Client: The target is a DP-EP family protein from Lacimicrobium: MTDTPQIEFKVTVDISVTPPVFTIYNQQGHIDNNPINVTENNTRIIYRLKDNNDGLKFIAPEVSDDPHGDITPSISEDGQTLTITDSDADNETICVRLVVIQANSPDTHYVSQDPQIRNRPPA

The starting nanobody, numbered sequentially along its chain, is: QVQLAESGGGLVQPGGSLRLSCSASGGNFEYYIMGWYRQAPGKQRELVASIYDFGGSITNYADSVKGRFTISRDNVEKRVYLEMNNLKPEDTAVYYCNARRVFTSYWGQGTQVTVSS

In silico complex, binder last:
């Protein structure tokens, strides 16, 4: 058991269409494309690629509106797991877009269309 | 903002070797796909090699340089290298360092490599 908050998702990416379609599945297996509201400091948000027949790997996500540097990504050696640590759930909106490439064709970046994380401290 | 500076180009005879170096400044160097591109007179700029190692290592090479060129990077010193062996006249070009993210791409000023007897 960890003593840090964790939220895990599975991700499929359909690169046969333009723009690519990222589908996020919660732990119950339901599609959940809504931005994540983070309320606790040091929350770990974990994305795992599934049904990956296209040789996709995560690369560093695109982060915008993070003036305090609260978002720290890490990527597993096989490129299949992205972990985002949100160190400070202060009263800011941080936009994080997932990015994948094909290992054999890294010049094309496939980017999620919507932000994935919004920091919303408890009232 | 990333600034890139190449060095190590020059004149070399066929069969010779050169090592190109690229120094980067700016934050988050490890998040970038780093690459070497080249452009010969009258030709389009082409990828020579690229490297990404945040997580696992991903390298790619143009077919024309496989087995002769090796790309590497040092994320602590913020440097990228291209070791070029068994150079041929067709390798003559200006070589550019590139740092690439989703929405941004930064280029160095280029370093000339000339392979001639």
């Amino acid at each position: 058991m960890t003593d840090t908050p964790q939220i895990e998702f599975k991700v499929t990416v359909d690169i046969s269409v333009t723009p690519p379609v990222f589908t996020i599945y919660n732990q119950q297996g339901h599609i959940d494309n809504n931005p994540i509201n983070v309320t606790e400091n040091n929350t770990r948000i974990i994305y795992r690629l599934k049904d990956n027949n296209d040789g996709l790997k995560f690369i560093a996500p695109e982060v915008s509106d993070d003036p305090h540097g609260d978002i720290t990504p890490s990527i597993s050696e096989d490129g299949q797991t992205l972990t985002i640590t949100d160190s400070d759930a202060d009263n800011e909106t941080i936009c994080v877009r997932l990015v994948v490439i094909q290992a054999n064709s890294p010049d094309t970046h496939y980017v999620s269309q919507d932000p994935q994380i919004r920091n919303r401290p408890p009232a | 903002q990333v600034q890139l500076a190449e060095s190590g180009g020059g004149l070399v005879q066929p069969g010779g070797s050169l090592r190109l170096s690229c120094s980067a400044s700016g934050g988050n160097f490890e998040y970038y796909i780093m690459g070497w591109y080249r452009q010969a007179p009258g030709k389009q700029r082409e990828l020579v090699a690229s490297i990404y190692d945040f997580g696992g290592s991903i390298t790619n090479y143009a077919d024309s340089v496989k087995g002769r060129f090796t790309i590497s990077r040092d994320n602590v010193e913020k440097r990228v290298y291209l070791e070029m062996n068994n150079l041929k006249p067709e390798d003559t070009a200006v070589y550019y360092c590139n740092a690439r993210r989703v929405f941004t791409s930064y280029w160095g000023q280029g370093t000339q490599v000339t392979v001639s007897s």

Consultant: All structures and binding outcomes here come from computation, not experiment.

Client: Up, down or flat: how does swapping the binder's isoleucine 33 to lysine, in CDR1, affect binding?

Consultant: Far down, by prediction. Ile33 rests against the target's His109, whereas the lysine variant has no reliable pose. A charge is probably unwelcome in this spot.

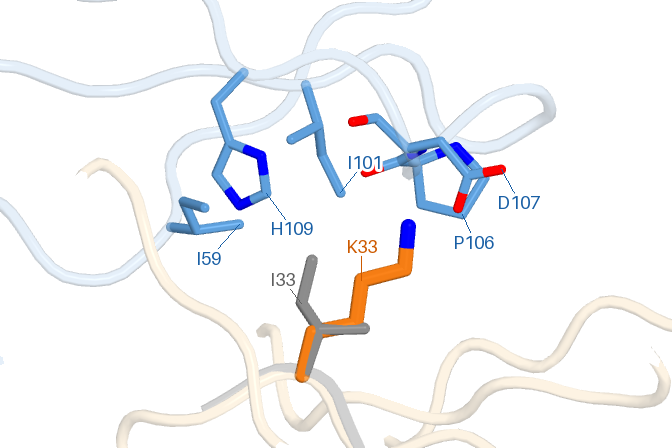
Isoleucine 33 (gray) to lysine (orange), overlaid on the earlier pose, with target residues including His109 in blue. Here and below, any dashes link polar atoms that lie close in one sampled model; the text goes by what most predictions agree on, which may be fewer bonds.

Client: Is the variant with arginine 100 to glutamate, in CDR3, predicted to bind more strongly?

Consultant: No, it appears comparable, so the baseline stays. Arg100 lies against the target's His109, which glutamate only grazes, while the binder's Ile33 picks up target Pro106. Tolerating a charge reversal suggests this position contributes little here.

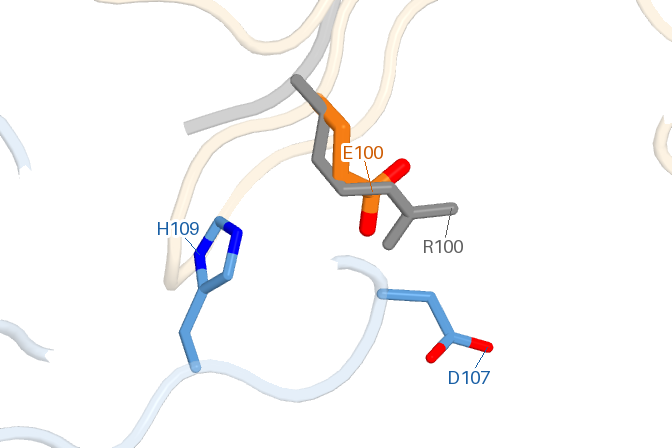
Arginine 100 to glutamate, with target Asp107 and His109.

Client: If built, would the variant with phenylalanine 54 to serine, in CDR2, beat the baseline?

Consultant: Probably not; it is predicted to fall far short. Phe54 covers the target's Ala60, Pro73, Ser74 and Ile75, and with serine no dependable pose emerges. A small polar side chain presumably leaves that largely nonpolar patch bare.

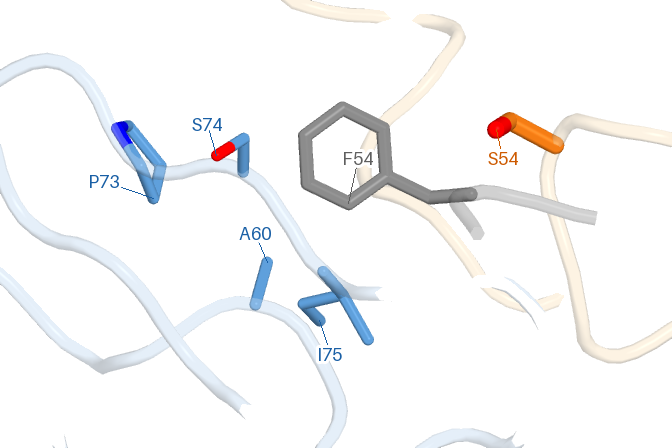
Phenylalanine 54 to serine, overlaid on the earlier pose, with target Ala60, Pro73, Ser74 and Ile75.

Client: Is tyrosine 52 to isoleucine, also in CDR2, bad news for binding?

Consultant: Yes, very bad news in the predictions. Tyr52 leans on the target's Ile59 and hydrogen-bonds to the backbone of Ala60. Isoleucine, which lacks the ring and hydroxyl, gives no trustworthy pose, so hydrophobicity alone seems insufficient.

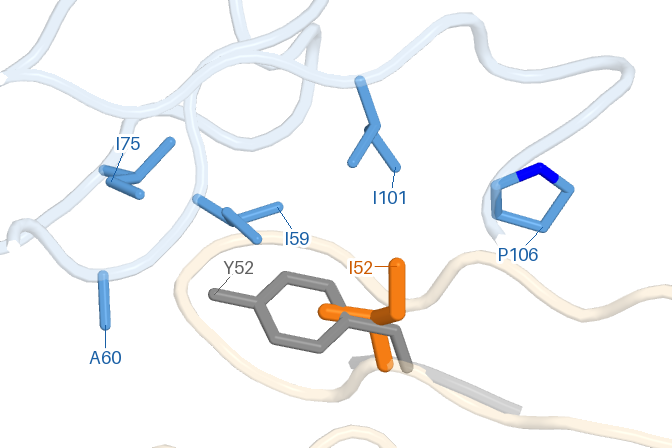
Tyrosine 52 to isoleucine, with target residues including Ile59 and Ala60.

Client: Does isoleucine 33 to glycine give better affinity than the baseline?

Consultant: No, far poorer predicted affinity, and the pose is uncertain. Glycine removes the side chain that meets the target's His109 and may also loosen the binder's loop.

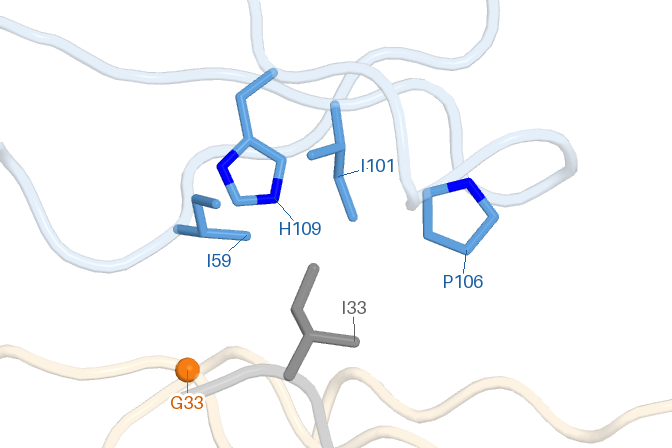
Isoleucine 33 to glycine, with target Ile59, Ile101, Pro106 and His109.

Client: Up, down or flat for phenylalanine 103 to arginine, in CDR3?

Consultant: Flat, as computed, so the swap is not kept. Phe103 sits against the target's Glu62; arginine does too, and adds a salt bridge to it. However, the binder's Arg101 loses its own bridge to Glu62, and the new charge lies near the target's positive Arg97. The gain and costs plausibly cancel.

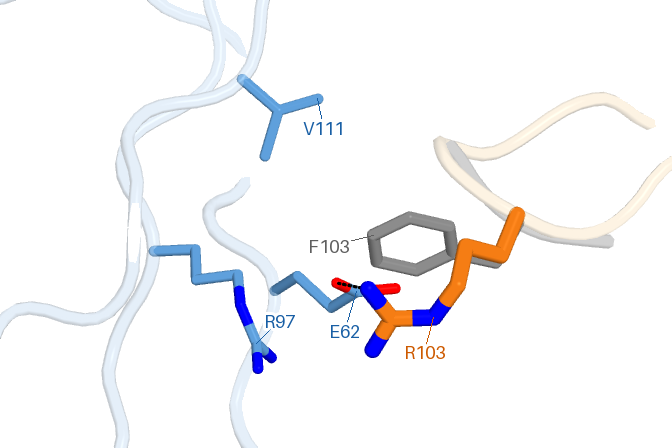
Phenylalanine 103 to arginine, with target Glu62, Arg97 and Val111.

Client: Is tyrosine 31 to glutamate, in CDR1, predicted to strengthen binding?

Consultant: No, it appears to weaken it greatly. Tyr31 lies over the target's Ala60 and Pro73, and the glutamate variant has no convincing pose. Those nonpolar side chains likely suit a ring much better than a charge.

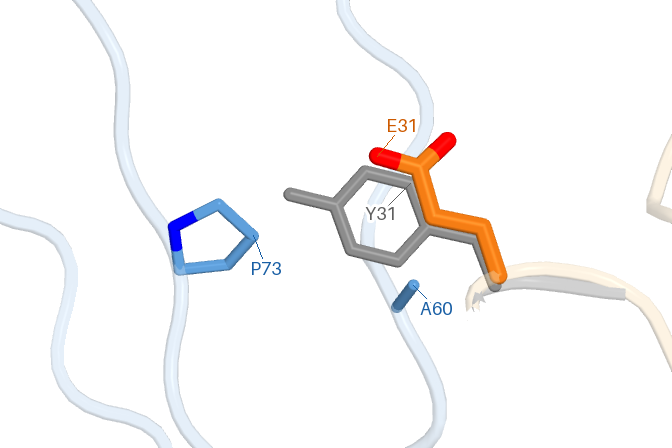
Tyrosine 31 to glutamate, overlaid on the earlier pose, with target Ala60 and Pro73.

Client: Would a variant with valine 102 to aspartate, in CDR3, outdo the baseline?

Consultant: Probably not; its expected binding is far weaker, with no reliable pose. Val102 nestles among the target's Glu62, Val99, His109 and Val111. Aspartate would put a negative charge beside nonpolar valines and an acidic residue, a likely double penalty.

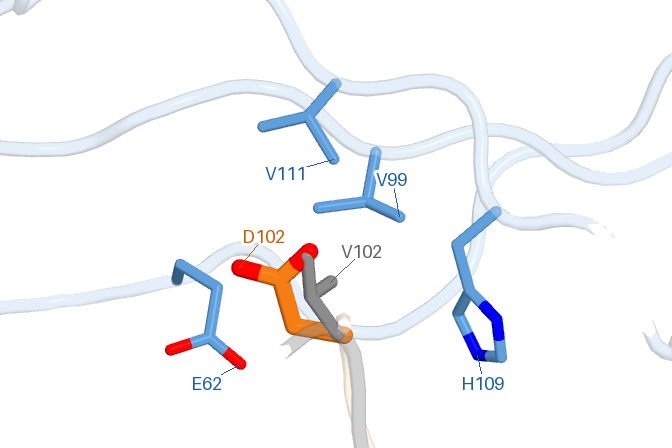
Valine 102 to aspartate, overlaid on the earlier pose, with target Glu62, Val99, His109 and Val111.

Client: Is phenylalanine 54 to leucine bad news?

Consultant: Yes, the predicted loss is large, and the pose is again in doubt. Leucine is nonpolar, yet it fares badly, as serine does. The target patch around Pro73 and Ile75 seems to need the broad, flat face of a ring.

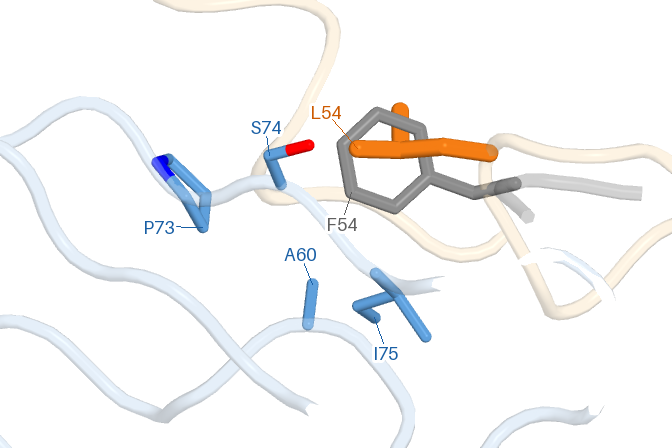
Phenylalanine 54 to leucine, with target Ala60, Pro73, Ser74 and Ile75.

Client: Does isoleucine 33 to phenylalanine improve affinity?

Consultant: Yes, predicted affinity is better, and this becomes the baseline. Where isoleucine meets the target's His109, phenylalanine reaches Ile59, Ile101 and Pro106. The larger ring probably fills a hydrophobic space that isoleucine leaves partly empty.

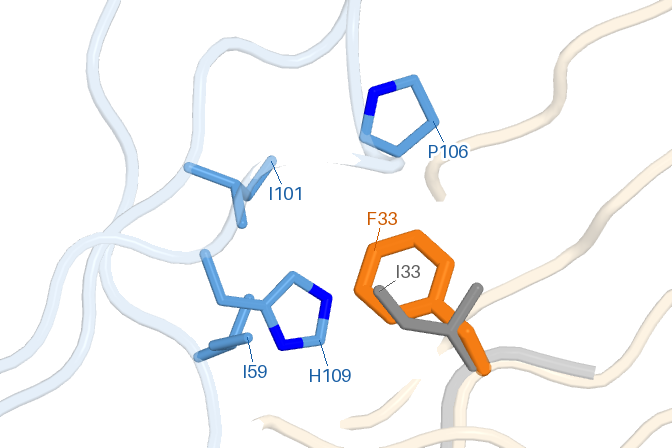
Isoleucine 33 to phenylalanine, with target Ile59, Ile101, Pro106 and His109.

Client: With Phe33 in place, is phenylalanine 103 to methionine up, down or flat?

Consultant: Down, according to the prediction. In this baseline, Phe103 touches the target's Glu62 and Val111, but methionine makes no lasting contact. The binder's Arg100 also loses a salt bridge that the baseline makes with target Asp107. Flexible methionine may have neither the ring's shape nor arginine's charge to hold it there.

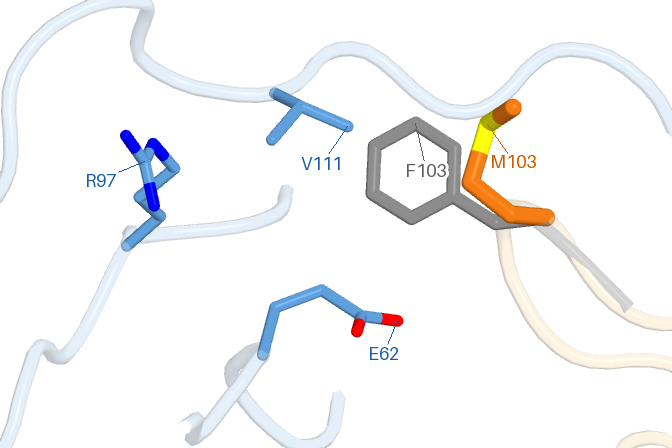
Phenylalanine 103 to methionine, with target Glu62, Arg97 and Val111.

Client: Is the variant with glycine 56 to leucine, in CDR2, predicted to bind more strongly?

Consultant: Yes, it appears to, and Leu56 joins Phe33 in the baseline. Gly56 makes a backbone-to-backbone hydrogen bond with the target's Glu77; leucine instead presses against Lys57 and Gly79. The binder's framework residue Asn60 also loses its hydrogen bond to the backbone of target Ala103. The added packing, perhaps along lysine's nonpolar stem, seems to outweigh those losses.

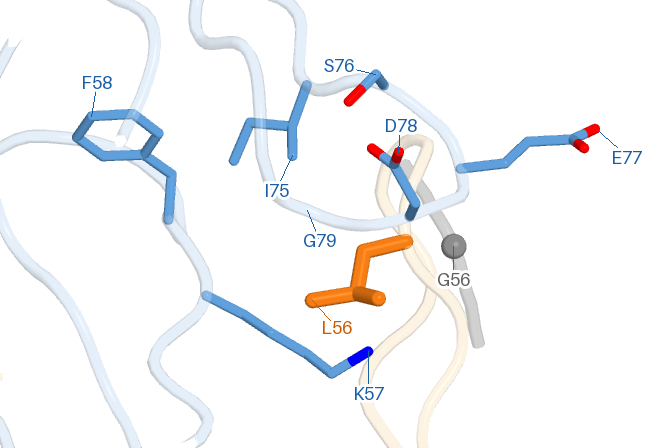
Glycine 56 to leucine, with target residues including Lys57, Glu77 and Gly79.

Client: If built, would tyrosine 31 to asparagine beat this baseline?

Consultant: Probably not; it is expected to fall short. Asparagine keeps the target's Ala60 but gives up Pro73, and the binder's Phe54 loses touch with target Ser74. Together with the glutamate result, this suggests the ring's coverage of the proline matters.

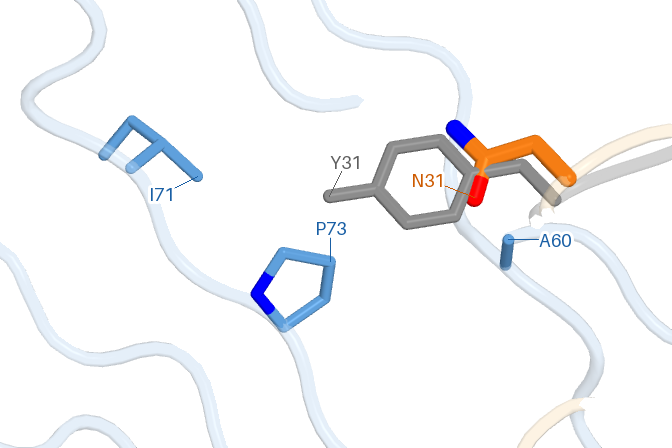
Tyrosine 31 to asparagine, with target Ala60, Ile71 and Pro73.

Client: Is phenylalanine 33 to tryptophan bad news?

Consultant: Yes, predicted binding drops sharply. In this baseline, Phe33 touches the target's Ile59, Pro106 and His109. Tryptophan keeps the latter pair and hydrogen-bonds to His109, but loses Ile59. Elsewhere on the binder, Val102 gains a backbone hydrogen bond to target Glu62, while Asn60 leaves target Pro106. The bigger ring may be too bulky to sit properly.

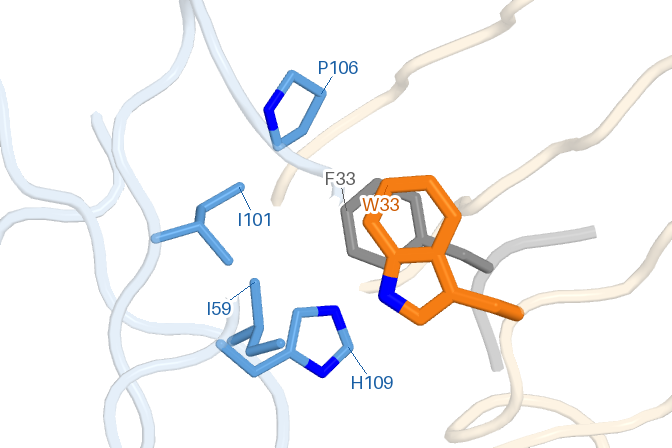
Phenylalanine 33 to tryptophan, with target Ile59, Ile101, Pro106 and His109.

Client: Does phenylalanine 33 to tyrosine give better affinity?

Consultant: No, poorer computed affinity. Tyrosine holds on to the target's Pro106 but loses Ile59 and His109. The binder's Tyr37 and Asn60 gain hydrogen bonds, to target Asp107 and the Ala103 backbone respectively, without making up the difference. The added hydroxyl probably fits badly in this nonpolar space.

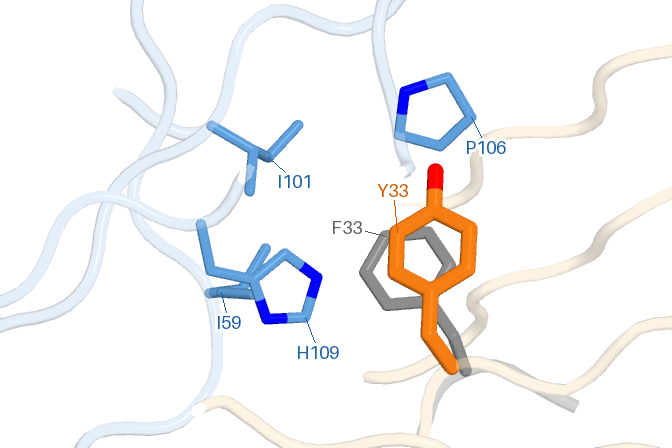
Phenylalanine 33 to tyrosine, with target Ile59, Ile101, Pro106 and His109.

Client: Up, down or flat for tyrosine 52 to valine?

Consultant: Steeply down, as modelled. Valine only brushes the target's Ile59 and Ile101, and the hydrogen bond to Ala60 disappears. The binder's Phe33, Phe54 and Leu56 lose target Ile59, Ser74 and Gly79 respectively, while new contacts form around target Pro106 and Asp107. Tyr52 may therefore help position its neighbors.

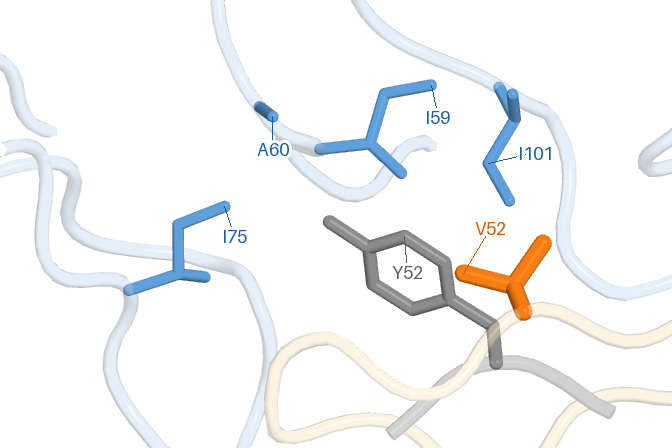
Tyrosine 52 to valine, with target Ile59, Ala60, Ile75 and Ile101.

Client: Is leucine 56 to arginine predicted to bind more strongly?

Consultant: No, it appears far weaker. Leu56 rests on the target's Lys57 and Gly79, whereas arginine yields no credible pose. Placing a positive charge beside that lysine is a plausible cause.

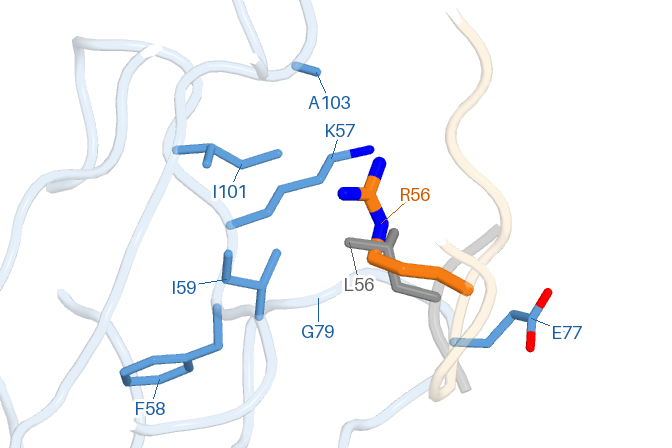
Leucine 56 to arginine, with target residues including Lys57, Glu77 and Gly79.

Client: Would a variant with tyrosine 52 to serine outdo the baseline?

Consultant: Probably not; it is predicted to fall short. Serine has no persistent target contact, and the binder's Tyr31, Phe54 and Leu56 lose target Ala60, Ser74 and Lys57 respectively. New contacts with the target's Ile59, Ile101 and Asp107 apparently do not compensate. The drop is milder than with isoleucine or valine, which the contacts do not clearly explain.

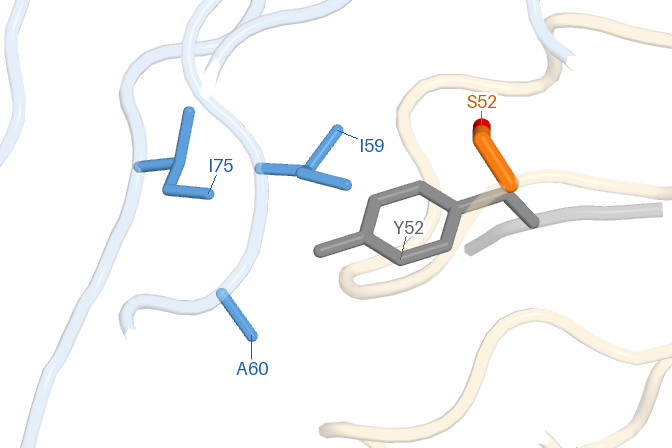
Tyrosine 52 to serine, with target Ile59, Ala60 and Ile75.

Client: Which design comes out best overall?

Consultant: The one carrying isoleucine 33 to phenylalanine and glycine 56 to leucine. It is predicted to bind far better than the start, with moderate confidence in the modelled interface.

Its sequence is: QVQLAESGGGLVQPGGSLRLSCSASGGNFEYYFMGWYRQAPGKQRELVASIYDFGLSITNYADSVKGRFTISRDNVEKRVYLEMNNLKPEDTAVYYCNARRVFTSYWGQGTQVTVSS

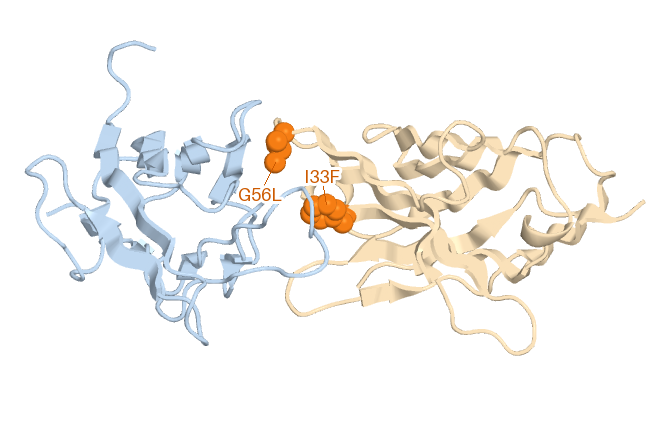
The final complex, with the target pale blue, the binder pale orange and the changed side chains as orange spheres.

Client: What does this target want from a binder?

Consultant: The predictions favor well-fitted aromatic and nonpolar side chains. The binder's Tyr31 and Phe54 cover the target's patch around Ala60 and Pro73, and Tyr52 combines packing on Ile59 with a hydrogen bond to the Ala60 backbone. Every replacement tried for those rings lowers predicted binding.

Binder position 33 does best with phenylalanine, against the target's Ile59, Pro106 and His109. Position 56 favors leucine beside target Lys57, and position 102 favors valine over aspartate near target Val99 and Val111.

In the final model, the binder's Arg100 and Arg101 form salt bridges with target Asp107 and Glu62, although Arg100 is replaceable in the starting design and Arg101 is untested. Binder position 103 accepts phenylalanine or, in the starting design, arginine, while methionine does worse.

The predictions argue against the charged swaps tried at binder positions 31, 33, 56 and 102, against dropping the rings at 31, 52 and 54, and against going beyond phenylalanine's size at 33, even when that brings new hydrogen bonds.